# Antibody Fv variants against a ribbon-helix-helix antitoxin

The target was a ribbon-helix-helix domain protein, the antitoxin component of a toxin-antitoxin system.

Target sequence: MITVQEVIEIRKINKILDKIEFCKKNTTKVEIKLFLMSIEQQFILKNSLTEKQMSALEGIYDAIMDYKDALWNDVGEAHLSTWG

Starting Fv, numbered sequentially along each chain: VH: DVQLQESGPSLVKPSQTLSLTCSVTGDSVTRIKVSWIRKFPGNRLEYMGYVRSDGSTYYNPSLKSRISITRDTSKNQYYLDLNSVTTEDTATYYCANGPRQYWGQGTLVTVSA VL: DIVLTQSPATLSVTPGNSVSLSCRASQSVFFLLHWYQQKSHESPRLLIKFLNQLESGIPSRFSGSGSGTDFTLSINSVETEDFGMYFCQQSFSQPRTFGGGTKLEIK

Predicted structure:
């Protein structure tokens, strides 16, 4: 039987993996892709990221969103554009 | 031509809530992502938080229990609320759109008994 | 939080000379380092984004360089309009943080 705490943890895991995948898909910057692949591997092995790794994932996500928001404001069609 | 302008009280007493408004003209707040940034005496800048284009928020962990950033699309405004202020919250407060680099002129808020 | 340490705190220069401003990060921010200028009684203005990309409308005498943890803003042939505060800012890791600033003043 799955507890409420286990459901909460499964949802957290899915959000983190989805965010990593979104960031990998939405950048052509090699240094950032390699970083994301590295933290993805750690997350798969340990089911956790360090505070520094989570903070960086959130920062990269927001850098991608800033880029998409700027393009969207210019042309109204930036949602498919890739940061790079 | 997008413009941002901060408004609100210039003096707030300790323990009260600091409430500021960022008025946006020239585009909709549904497209203009606004961040709040403050500059302390002594030229230290702090990124406080923002609303993303999807409506979700980010708050600096140093302020997380005290800060709220909201928007009203009908008035085309963003709002900053900072609860339980102390004299250390005395600063010039800016609203800004980071992607396009639109900044308001800033508003000085003094927290004093 | 990632700490950005700017040096020197104040830099005095005669117009026409070139200067370099330093920003050091407590951990790598890759290329996600930006430079802002703030003149007296004005709001901050973005000069350089993503290490070395000059923002539209900024004079070409400004340039950015560095990598990882060590970054430099260079101003070739300083003009009188360049005096003011300069801040670096990282966007690699939340929260986004600013350096303590360098004041550029006339010698």
């Amino acid at each position: 039987m799955i507890t409420v705490q286990e459901v909460i943890e499964i949802r957290k895991i899915n959000k983190i993996l989805d965010k990593i995948e979104f960031c990998k898909k939405n950048t052509t910057k090699v240094e950032i892709k390699l970083f994301l692949m590295s933290i993805e591997q750690q997350f798969i092995l340990k089911n956790s990221l360090t505070e520094k790794q989570m903070s960086a994932l959130e920062g990269i996500y927001d850098a991608i969103m800033d880029y998409k928001d700027a393009l969207w404001n210019d042309v109204g069609e930036a949602h498919l554009s890739t940061w790079g | 031509d997008v413009q941002l302008q901060e408004s609100g009280p210039s003096l707030v007493k300790p323990s009260q809530t600091l409430s500021l408004t960022c008025s946006v003209t020239g585009d909709s707040v549904t497209r203009i992502k606004v961040s709040w940034i403050r500059k302390f005496p002594g030229n230290r800048l702090e990124y406080m938080g923002y609303v993303r284009s999807d409506g979700s928020t980010y708050y600096n962990p140093s302020l997380k229990s005290r800060i709220s950033i909201t928007r009203d699309t009908s008035k085309n405004q963003y709002y900053l609320d900072l609860n339980s202020v102390t004299t250390e919250d005395t600063a010039t407060y800016y609203c800004a759109n980071g992607p396009r680099q639109y900044w308001g002129q800033g508003t000085l808020v003094t927290v004093s008994a | 939080d990632i700490v950005l340490t700017q040096s020197p705190a104040t830099l005095s220069v005669t117009p026409g000379n070139s200067v370099s401003l330093s920003c050091r990060a407590s951990q790598s921010v890759f290329f996600l380092l930006h430079w802002y200028q703030q003149k007296s009684h004005e709001s901050p203005r973005l000069l350089i984004k993503f290490l070395n990309q000059l923002e539209s409308g900024i004079p070409s005498r400004f340039s950015g360089s560095g990598s990882g943890t060590d970054f430099t803003l260079s101003i070739n042939s300083v003009e009188t309009e360049d005096f003011g505060m300069y801040f670096c800012q990282q966007s690699f890791s939340q929260p986004r943080t600013f350096g303590g600033g360098t004041k550029l003043e006339i010698k």

All structures and binding changes here were computed, not observed in experiments.

## 1. Light-chain F92P and S93N

In CDR-L3, F92 rested against target F35, A56 and I60, while S93 grazed K52, S55, A56 and G59. Put simply, F92P with S93N was predicted to make the binder stick far less tightly than the starting design. No reliable complex emerged. Proline may have cost hydrophobic contact or distorted the loop, but the edits were not separated.

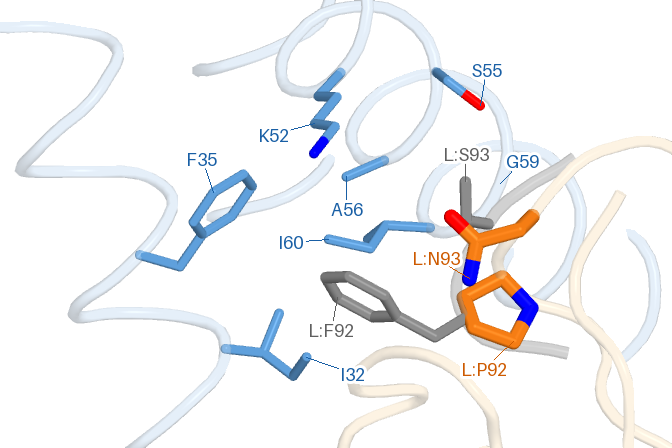
Light-chain F92P and S93N, with old side chains gray, new ones orange and target residues, including F35, A56 and I60, blue. The close-ups each come from a single predicted structure, whose polar contacts are dashed; the text follows the consensus of the predictions, so the two can differ.

## 2. Light-chain S93A and Q94S

Beside the lightly engaged S93, Q94 touched target E58 and G59 and hydrogen-bonded to S55 and D62. For this variant, predicted affinity declined sharply. A93 met S55, and S94 kept only the backbone bonds to S55. Serine was probably too short to reach D62, though S93A may have contributed.

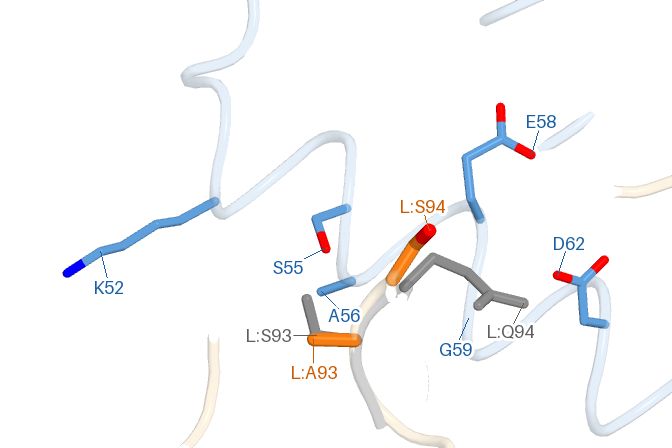
Light-chain Q94S and S93A near target S55, E58 and D62.

## 3. Heavy-chain R31K

R31 in CDR-H1, which leaned on target W72, became lysine. The modelled outcome for binding was essentially no change. K31 found no lasting partner, suggesting that the W72 contact contributed little.

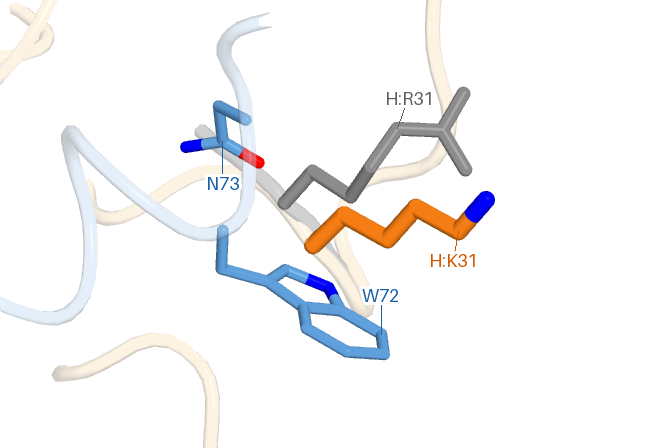
Heavy-chain R31K near target W72 and N73.

## 4. Heavy-chain S53M

S53 in CDR-H2 hydrogen-bonded to target D69. S53M was predicted to leave the binder sticking about as before. Methionine lay against D69, perhaps trading the hydrogen bond for packing of similar value. The starting design remained the best design so far.

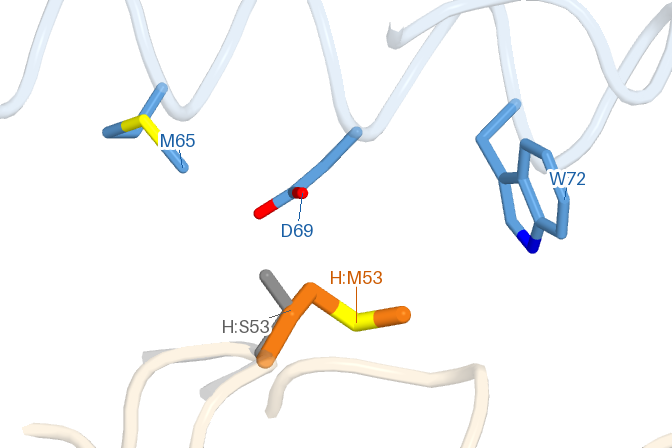
Heavy-chain S53M near target M65, D69 and W72.

## 5. Heavy-chain R52E and D54S

R52 formed salt bridges with target E58 and D62, and D54 brushed Y61. With both edits, computed affinity declined. E52 only skimmed Y61 and S54 had no stable contact, although heavy-chain K33 and light-chain R96 gained bridges to D62. The acidic surface plausibly repelled glutamate, but its effect was not isolated.

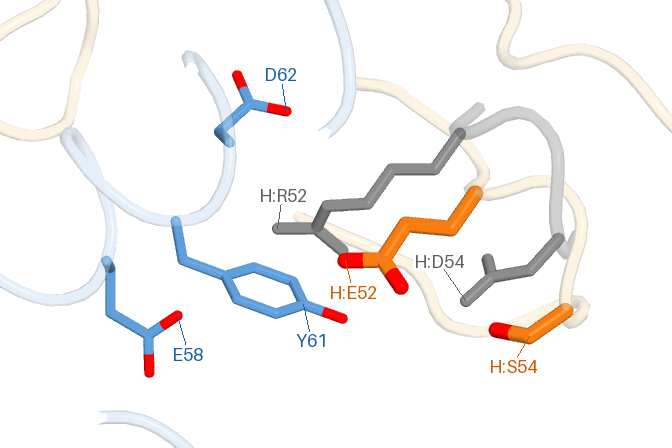
Heavy-chain R52E and D54S near target E58, Y61 and D62.

## 6. Light-chain F30L and F31L

In CDR-L1, F30 touched target E31, I32 and F35, and F31 touched K29, I32 and W83. Both became leucine, with little change in predicted binding. L30 kept E31 and I32, L31 kept K29, and heavy-chain CDR-H3 lost some contacts. Smaller hydrophobic side chains apparently sufficed, but the edits were not kept.

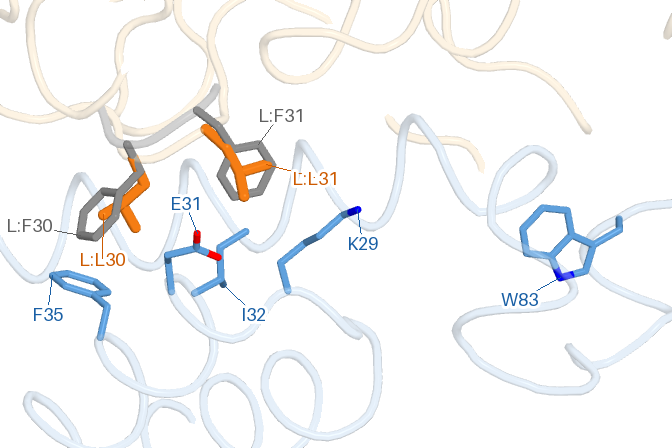
Light-chain F30L and F31L near target K29, I32 and F35.

## 7. Light-chain S93W

S93 sat at the fringe of target K52, S55, A56 and G59. S93W was predicted to make the binder stick less tightly. Tryptophan settled against K52 and A56, so the contacts alone did not explain the decline.

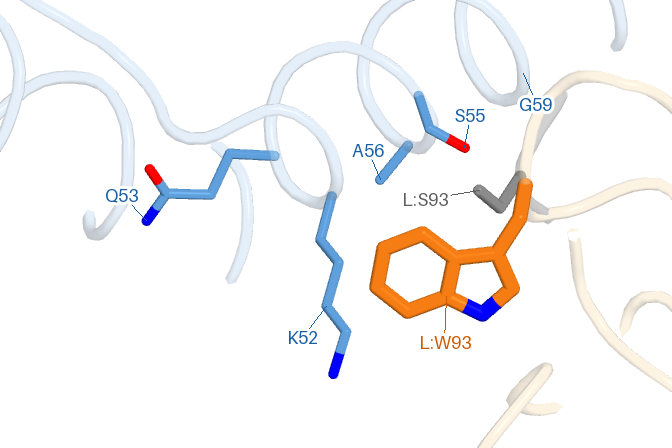
Light-chain S93W near target K52, S55 and A56.

## 8. Light-chain S93D

This edit put a negative charge in place of the serine bordering target K52 and S55. Predicted affinity fell steeply. The complex could not be modelled with confidence, so there was no evidence of a salt bridge to K52.

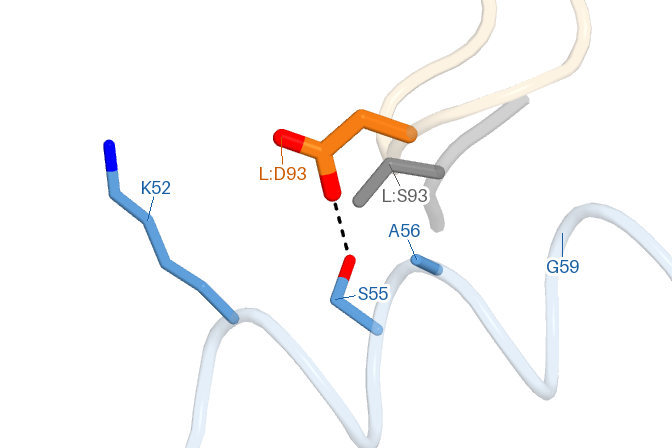
Light-chain S93D near target K52, S55 and G59.

## 9. Light-chain L32G

L32 in CDR-L1, which contacted target W83, became glycine. The computed outcome was a large decline in binding, with no dependable structure. Removing the side chain may have left a cavity or loosened the loop.

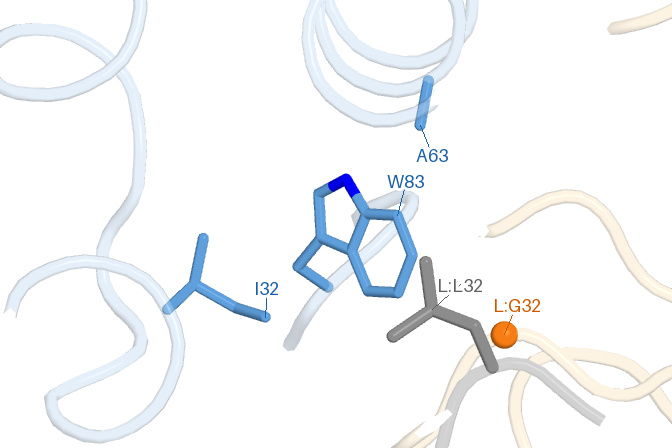
Light-chain L32G near target I32, A63 and W83.

## 10. Light-chain S93P

S93 lightly touched the target helix around S55 and A56. S93P was expected to make the binder stick much less tightly. Its placement was uncertain. Proline restricts the backbone and may have disturbed the neighboring Q94's bonds to S55.

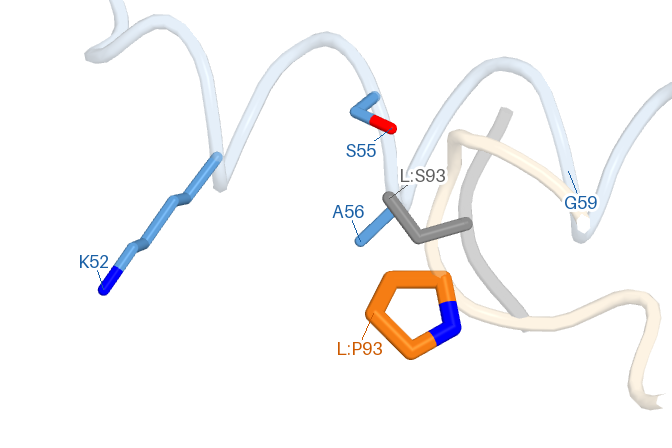
Light-chain S93P near target S55, A56 and G59.

## 11. Light-chain S93R

A long, positive side chain replaced the serine skirting target K52 and G59. For this variant, modelled affinity dropped sharply, and no trustworthy complex resulted. Both charges fared badly, and bulky tryptophan less so, suggesting a preference for serine that neither charge nor size alone explained. The starting design was still the best design so far.

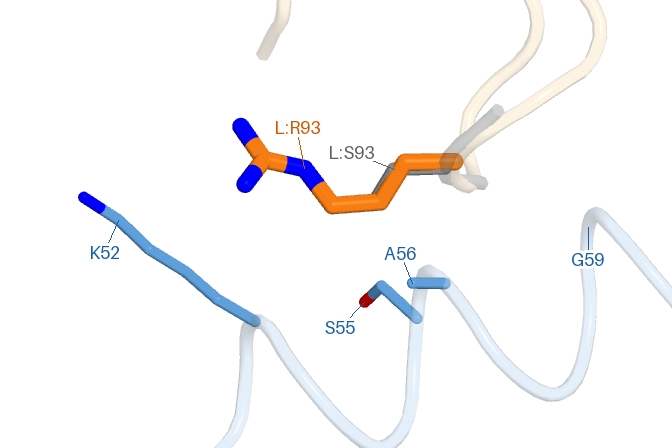
Light-chain S93R near target K52, A56 and G59.

## 12. Light-chain Q94R

Q94, which touched target E58 and G59 and hydrogen-bonded to S55 and D62, became arginine. Predicted binding improved. R94 kept the backbone-to-backbone bond with S55 and formed salt bridges with E58 and D62, while heavy-chain R52 and R100 lost theirs to E58 and D74. Arginine's reach and charge likely suited this acidic patch. This variant became the best design so far.

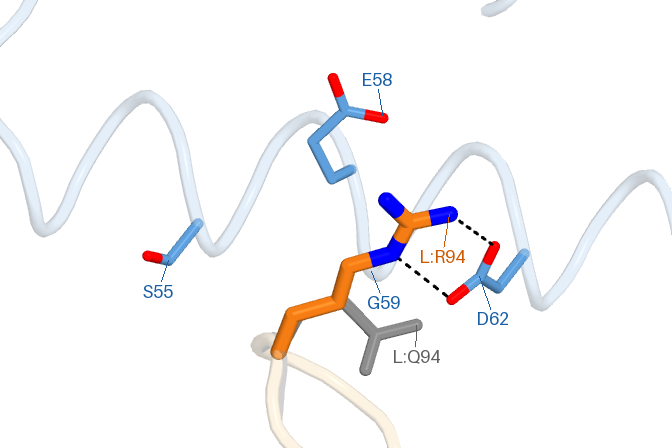
Light-chain Q94R near target S55, E58 and D62.

## 13. Light-chain F31Q and F92I

F31 lay against target K29, I32 and W83, and F92 against F35, A56 and I60. Together, the edits were predicted to loosen binding greatly relative to the Q94R design. No convincing arrangement was found. As in variant 1, losing the F92 ring may have mattered, but it was never replaced alone.

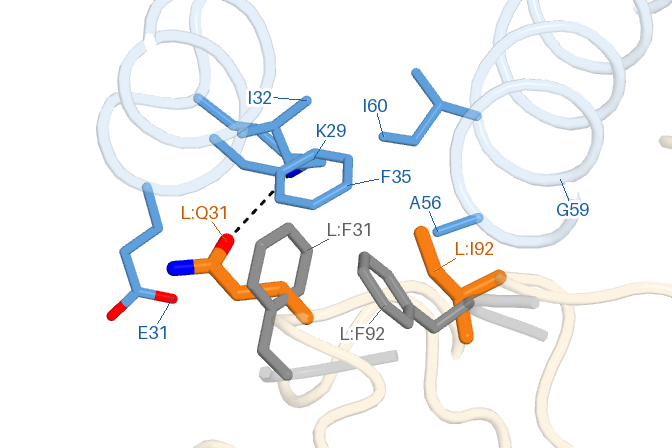
Light-chain F92I and F31Q near target K29, I32, F35 and I60.

## 14. Heavy-chain T30R

T30 in CDR-H1 had no persistent target contact. For the T30R variant, predicted affinity improved over the Q94R design. R30 only grazed target W72 and N73, but heavy-chain R31 gained contact with D69 and R52 a salt bridge to it. The benefit may have been indirect, or come from added positive charge near an acidic helix. The edit was carried forward with Q94R.

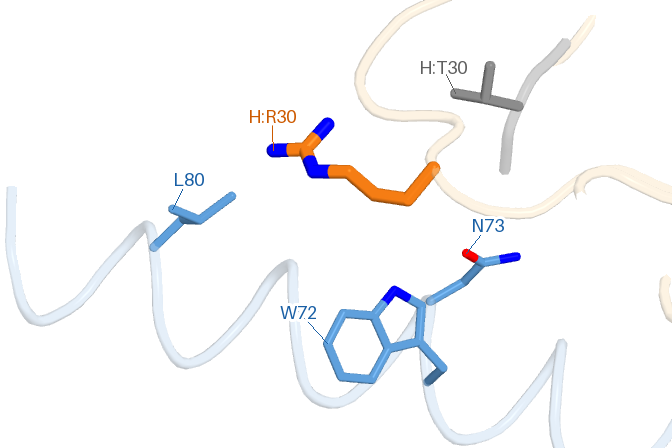
Heavy-chain T30R near target W72 and N73, with the old binder overlaid on the new pose.

## 15. Light-chain F31D and S91I

Here F31 touched target K29 and I32, and S91 brushed G59. Changing both improved computed binding over the best design so far. D31 formed a salt bridge with K29, and I91 skimmed G59 and A63. Light-chain L32 and F92 gained contact with target I32, while heavy-chain R52 lost its bridge to D62. Charge pairing and closer packing could each have helped, so neither edit earned sole credit. Both were kept.

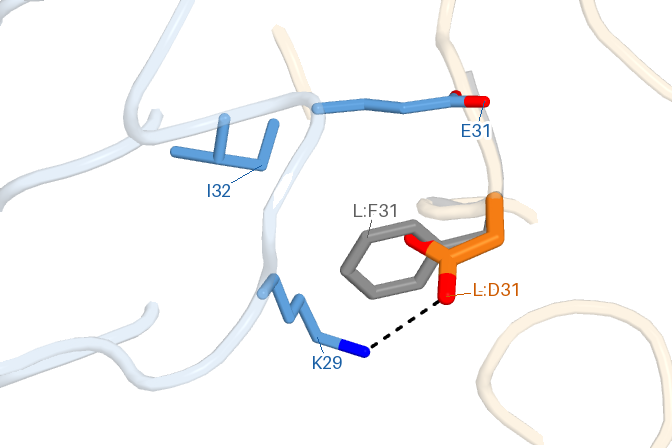
Light-chain F31D near target K29, E31 and I32.

## 16. Heavy-chain R52N

R52 now touched target M65, hydrogen-bonded to the D62 backbone and bridged to D66 and D69. R52N was predicted to bind about as tightly as variant 15. Asparagine made no steady contact, so arginine's interactions seemed dispensable here. This suggested that variant 5 suffered from the added glutamate or D54S more than from losing arginine. The edit was not kept.

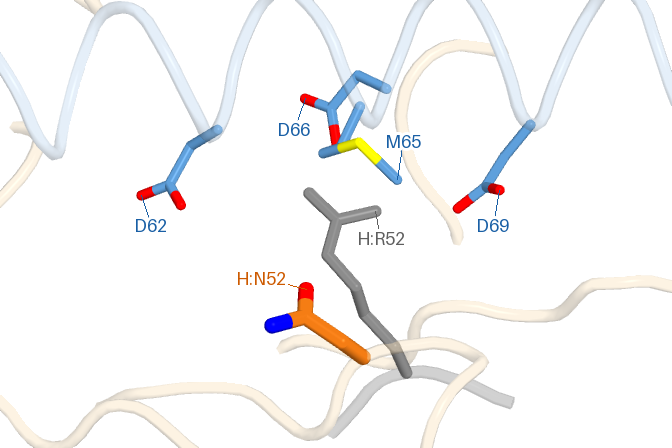
Heavy-chain R52N near target D62, M65, D66 and D69.

## Final design

Variant 15 was best overall, combining heavy-chain T30R with light-chain F31D, S91I and Q94R. Its interface was confidently modelled, and its predicted binding was far better than at the start.

Final sequence: VH: DVQLQESGPSLVKPSQTLSLTCSVTGDSVRRIKVSWIRKFPGNRLEYMGYVRSDGSTYYNPSLKSRISITRDTSKNQYYLDLNSVTTEDTATYYCANGPRQYWGQGTLVTVSA VL: DIVLTQSPATLSVTPGNSVSLSCRASQSVFDLLHWYQQKSHESPRLLIKFLNQLESGIPSRFSGSGSGTDFTLSINSVETEDFGMYFCQQIFSRPRTFGGGTKLEIK

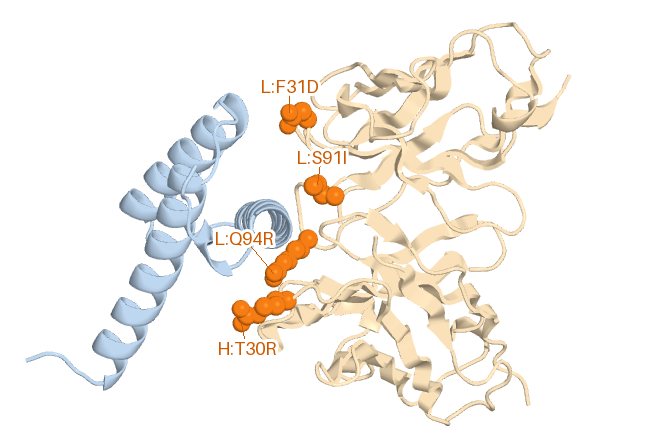
The final complex, with the target pale blue, the binder pale orange and changed side chains as orange spheres.

## What this target wants

The predictions favored positive side chains along the target's acidic helical face. Light-chain R94 paired with E58 and D62, light-chain R96 and heavy-chain K33 with D66, heavy-chain R31 with D69, and heavy-chain R100 with D74. Heavy-chain Y50 hydrogen-bonded to D62, and arginine was favored at heavy-chain 30 despite little direct contact.

Around target I32, F35, A56 and I60, they favored hydrophobic residues: light-chain F92, L32 and phenylalanine or leucine at 30. Aspartate at light-chain 31, facing target K29, was favored in combination with light-chain I91.

Heavy-chain 31, 52 and 53 tolerated lysine, asparagine and methionine, respectively. The predictions argued against replacing light-chain S93 or reducing L32 to glycine. On evidence from paired edits only, they also disfavored replacing light-chain F92, shortening light-chain 94 or making heavy-chain 52 acidic.